Researcher: The target is the toxin RelE from Clostridia: MRWTVKWFPEAVDNLENLDKSERKKVLKAALKLETDPLRYGKPLGEKLGLDLVGLRKINIQRYRLIYLPKEETVFVAVVAVGKREGLRVYKTAAKRIAEYRELTNNELKKLAGLLK

The starting nanobody, numbered sequentially, is: QVQLQESGGGLVQPGGSLRLSCAASGFTFSDSNMYWVRQAPEKGLEWVSTINAVNNITYYKDSVKGRFTVSRDNAKNTLYLQMNSLKPEDAAQYYCAKQLIDLFFIDISFYENMYRGQGTQVTVSS

Modeller: All structures and binding effects here are computed, not measured.

Researcher: The first mutant combines Y59->R, I106->V and D107->W. Y59 rests on target Y100, I106 meets target W7, P9 and V12, and D107 forms a salt bridge with target K6. Do these mutations hurt binding?

Modeller: Yes, predicted binding suffers badly. No reliable pose emerges, and the three effects cannot be separated. The starting design remains the reference.

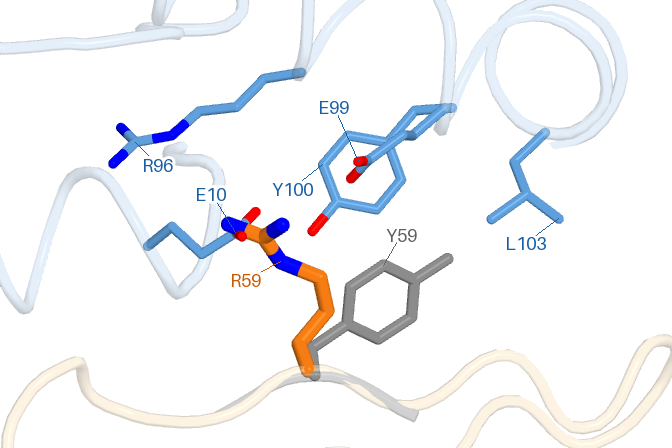
Y59->R overlaid on the reference pose, with the old side chain gray, the new one orange and target residues, including E10 and Y100, blue. Throughout, dashed lines are the polar contacts of just the one model drawn; the discussion ignores those that don't recur across predictions.

Researcher: T50, in CDR2, only grazes target P9. Keep or toss T50->Q?

Modeller: Toss; modelled binding worsens sharply, with no dependable placement. Glutamine may fit poorly beside the proline ring.

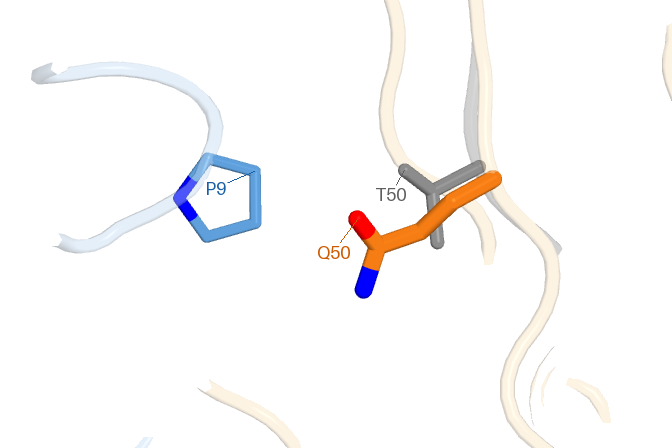
T50->Q beside target P9.

Researcher: Any benefit from the smaller T50->S, at that same spot by target P9?

Modeller: None. It is a large predicted liability, and the pose is uncertain. Since larger and smaller replacements both lose, threonine's branched shape may matter.

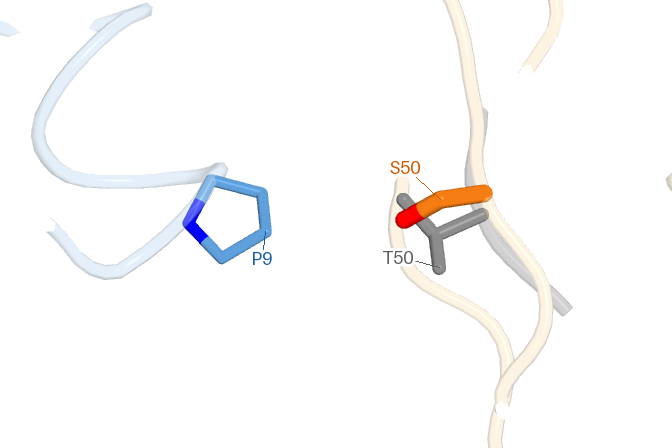
T50->S beside target P9.

Researcher: Y111, in CDR3, lies against target E16 and hydrogen-bonds to it. Is binding preserved with Y111->R?

Modeller: No, it is predicted to fall steeply. Arginine might seem a natural partner for glutamate, but no trustworthy pose supports that pairing.

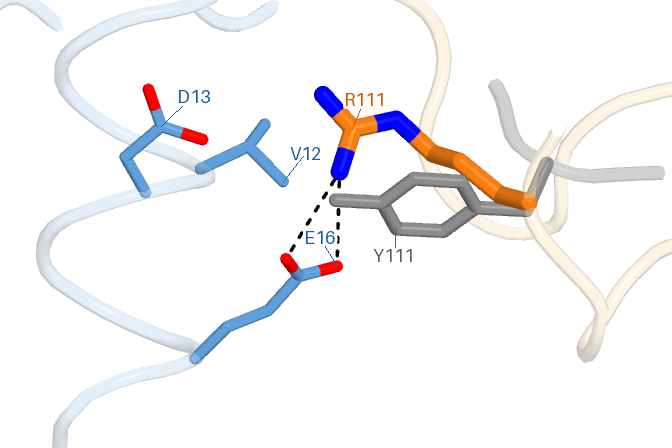
Y111->R with target V12, D13 and E16.

Researcher: I108, also in CDR3, contacts target W7 and L27. Would you expect I108->V to destabilise the complex?

Modeller: Yes, I expect a less stable complex. The pose is unresolved, but valine, one carbon smaller, may cover this hydrophobic patch less well.

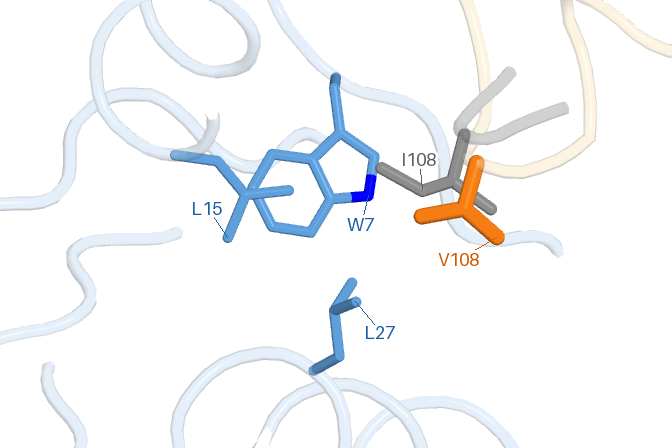
I108->V with target W7, L15 and L27.

Researcher: Binder D102 brushes target K110. If we combine D102->Q with I108->V and Y111->R, at the contacts just discussed, should the binder improve?

Modeller: No, expect a large decline, with no credible pose. The latter two mutations each lose alone, so this says little about D102->Q.

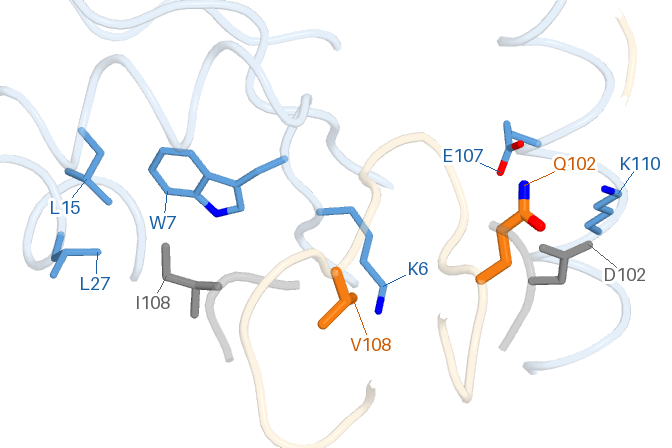
I108->V and D102->Q overlaid on the reference pose, near target W7, L27 and K110.

Researcher: N52, in CDR2, touches target L103, while I108 sits on target W7 and L27. Does N52->S with I108->L hurt binding?

Modeller: No, it is predicted to help, and this mutant becomes the reference. Both positions keep their partners. Binder Y59 gains contact with target L103, while I106 loses its packing against target W7. Subtle changes in fit may be responsible.

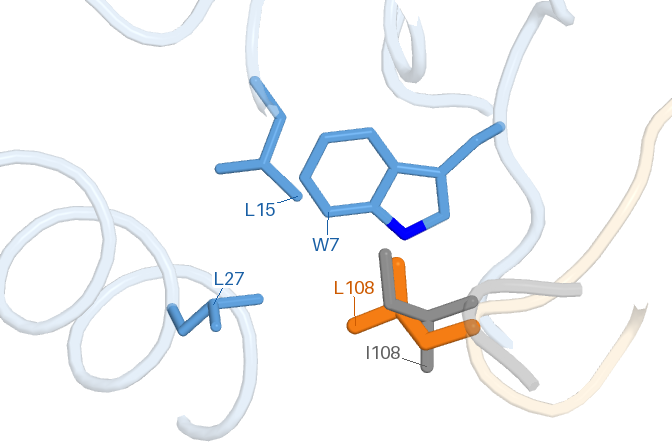
I108->L with target W7, L15 and L27.

Researcher: L108->I restores isoleucine against target W7 and L27, leaving S52 in place. Keep or toss?

Modeller: Toss; computed binding is much worse, and the pose becomes uncertain. Leucine matters in this background, perhaps because it branches farther from the backbone.

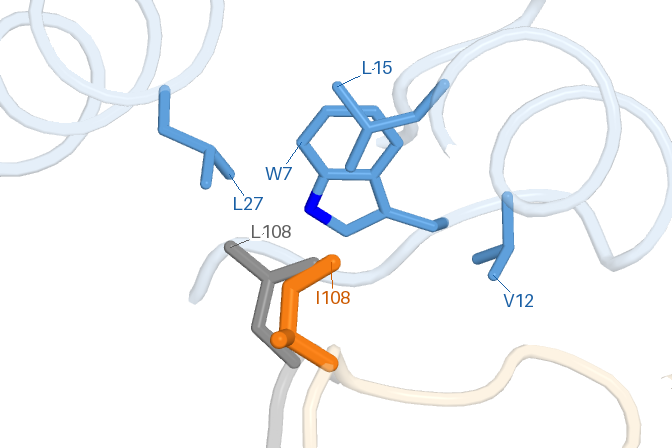
L108->I with target W7, V12, L15 and L27.

Researcher: Any benefit from S52->Y, I101->R and L108->I together? S52 contacts target L103, I101 target L114, and L108 target W7 and L27.

Modeller: None; they are a major predicted liability, without a reliable pose. Bulk or charge beside the target's leucines may be unwelcome, but L108->I alone could account for the loss.

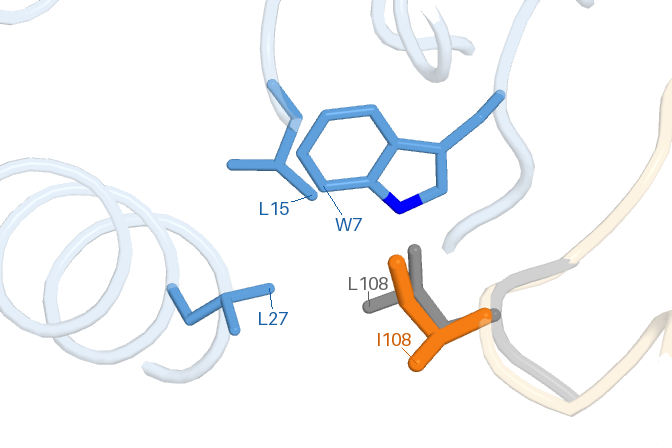
L108->I with target W7, L15 and L27.

Researcher: F105, in CDR3, nestles among target K6, W7, F8, F75, T104 and E107. Is binding preserved with F105->D?

Modeller: No, predicted binding is greatly reduced. No convincing placement remains, probably because a small, charged side chain cannot replace a ring on this aromatic surface.

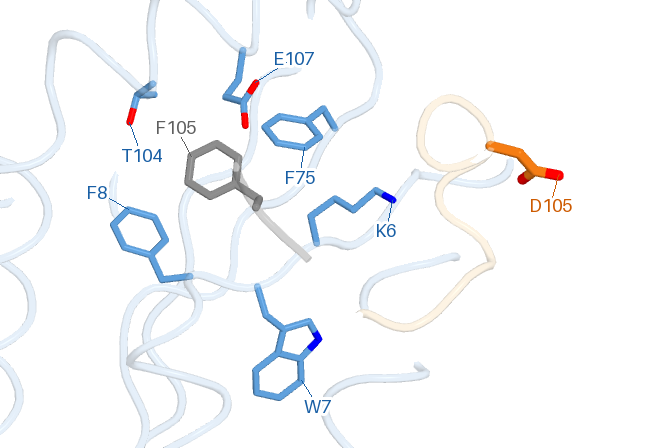
F105->D overlaid on the reference pose, near target W7, F8 and F75.

Researcher: I106 touches target P9 and V12, with a backbone hydrogen bond to W7. L108 covers target W7 and L27. Would I106->L plus L108->I destabilise the complex?

Modeller: Yes, the modelled complex is less stable. Those contacts survive and I108 adds target L15, but the framework contacts change: K61 loses its salt bridge to target D13, while D62 gains one to target K95. The blame cannot be assigned to I106->L.

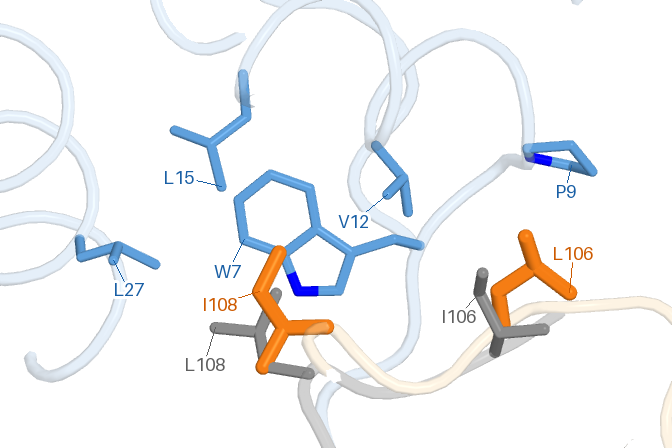
I106->L and L108->I with target W7, P9, V12, L15 and L27.

Researcher: In the reference, D102 makes a backbone hydrogen bond with target K110. Should we expect D102->E to improve the binder?

Modeller: No, expect a steep decline and an unresolved pose. The charge is unchanged, so aspartate's shorter length may help shape CDR3.

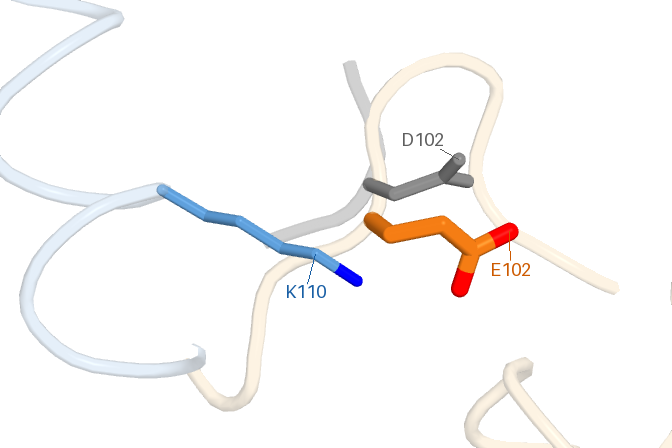
D102->E beside target K110.

Researcher: Binder L103 lies against target E107, K110 and L111. S109 has no lasting partner, and Y111 hydrogen-bonds to target E16. Do L103->D, S109->Y and Y111->M together hurt binding?

Modeller: No, they help in the prediction, giving a new reference. D103 forms a salt bridge with target K6, Y109 has no steady partner, and M111 skims target E16. Binder W47 and K61 gain polar contacts with E16, and F104 gains target F8 but loses its hydrogen bond to target E107. Y59 leaves target Y100 and L103. Better charge pairing may explain the gain, though no mutation is isolated.

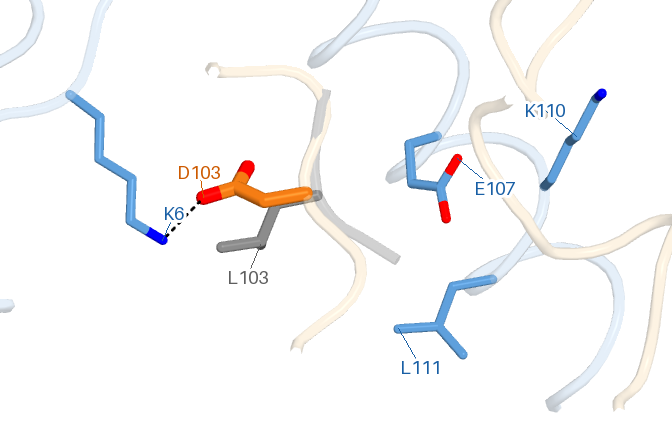
L103->D with target K6, E107, K110 and L111.

Researcher: Y59 now touches target E10, and F105 meets target K6, W7, F8, F75, A77 and Y100. Keep or toss Y59->H with F105->L?

Modeller: Toss; predicted binding drops heavily, with no dependable pose. Losing the phenyl ring is a plausible cause, but histidine may contribute.

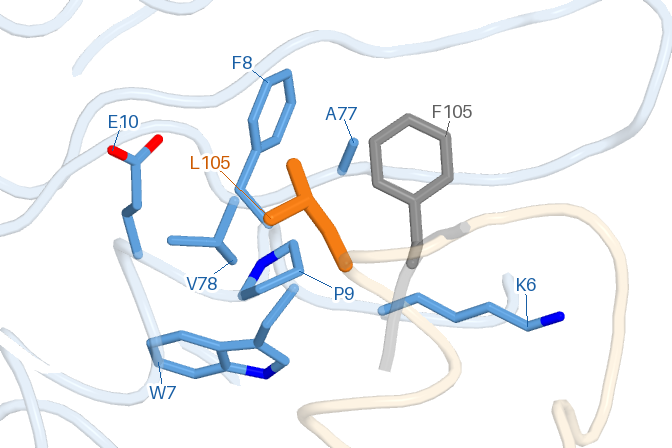
F105->L overlaid on the reference pose, near target K6, W7, F8 and A77.

Researcher: L108 now rests on target W7 and V12. Any benefit from L108->I in this background?

Modeller: Yes, a predicted benefit, and this becomes the reference. I108 retains only target W7, so the contacts do not explain the gain. The preferred isomer apparently depends on the surrounding loop.

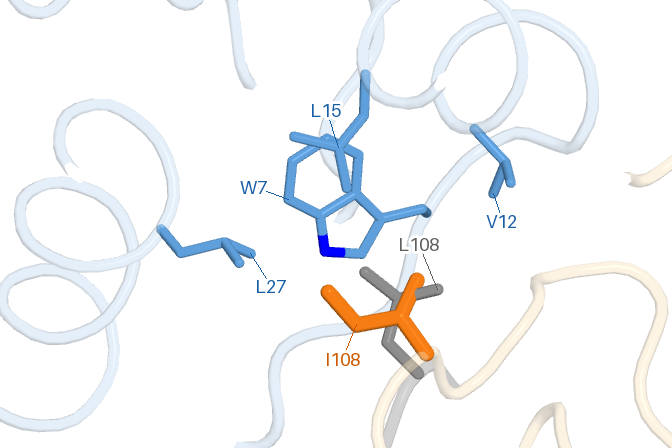
L108->I with target W7, V12, L15 and L27.

Researcher: Y109 lightly brushes target L31 and E34. Is binding preserved with Y109->F?

Modeller: No, computed binding is far weaker. The pose shifts, F109 lands on target L68, and binder V54 loses target E107. The tyrosine hydroxyl may favor the earlier arrangement.

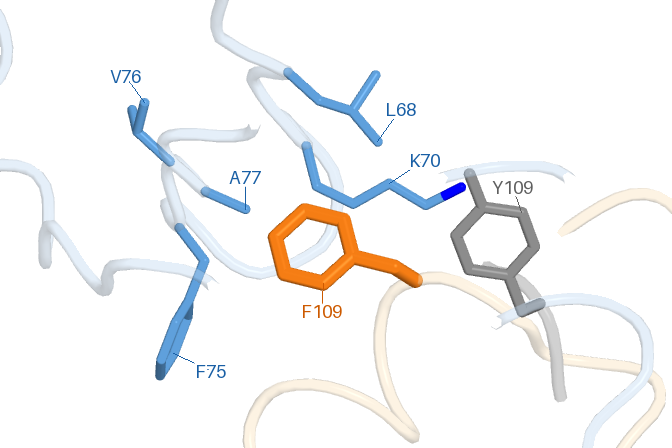
Y109->F near target L68, K70 and F75, with the reference binder overlaid on the new pose.

Researcher: F105 still occupies the patch around target W7, F8, F75 and Y100. Would F105->Y destabilise the complex?

Modeller: Yes, strong destabilisation is predicted. Y105 keeps the ring's contacts and adds a hydrogen bond to target Y100. Binder Y109 gains target L31, while T50 loses target P9. Burying the hydroxyl may cost more than its bond repays.

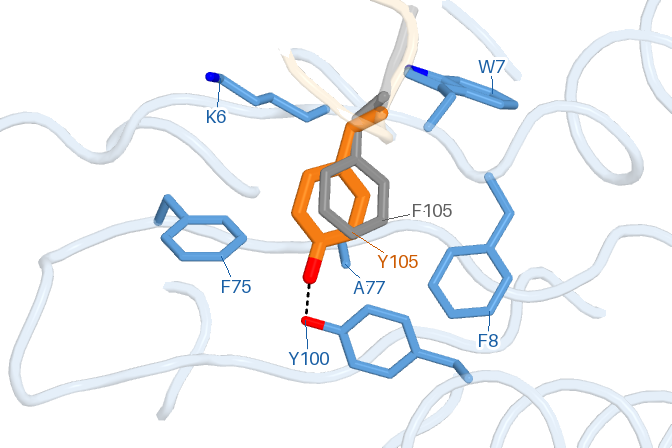
F105->Y with target W7, F8, F75 and Y100.

Researcher: D107 leans on target K6. If we introduce D107->G, should the binder improve?

Modeller: No, expect a large decline, with no reliable placement. Glycine removes a negative charge near the lysine and may loosen the loop.

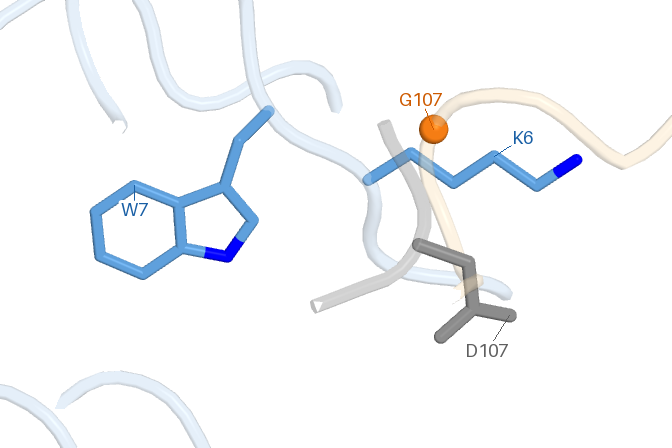
D107->G overlaid on the reference pose, near target K6 and W7.

Researcher: Which design ranks best overall?

Modeller: The one carrying N52->S, L103->D, S109->Y and Y111->M, predicted to bind far better than the start: QVQLQESGGGLVQPGGSLRLSCAASGFTFSDSNMYWVRQAPEKGLEWVSTISAVNNITYYKDSVKGRFTVSRDNAKNTLYLQMNSLKPEDAAQYYCAKQLIDDFFIDIYFMENMYRGQGTQVTVSS

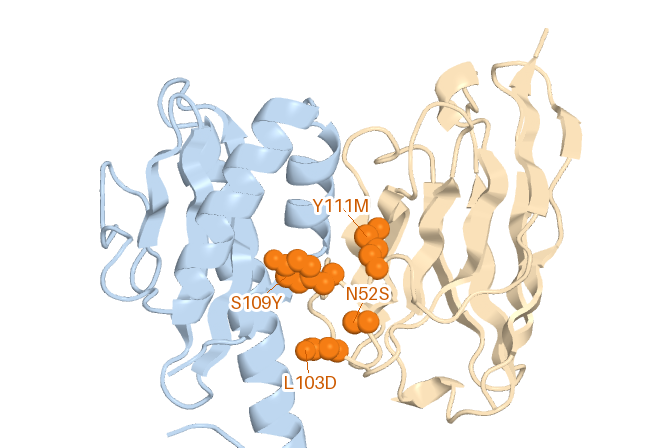
The final complex, with the target pale blue, the binder pale orange and side chains that differ from the start as orange spheres.

Researcher: What does this target want from a binder?

Modeller: The predictions favor a hydrophobic CDR3 segment along the target's K6 to V12 stretch. Binder F104 covers target F8 and P9, F105 fills the aromatic patch, and I106 pairs its backbone with target W7. Position 108 suits leucine or isoleucine against that tryptophan, depending on its neighbours.

Around this core, they favor complementary charges: binder D103 and D107 by target K6, framework K61 by target D13 and E16, and K65 by target E10. Binder S52 and M111, the latter against target V12, are supported only in combination with other mutations.

They argue against aspartate or tyrosine at binder position 105, glycine at 107, valine at 108 and arginine at 111. They also favor retaining T50, D102 and Y109, where contacts look minor but even conservative mutations carry a large predicted cost.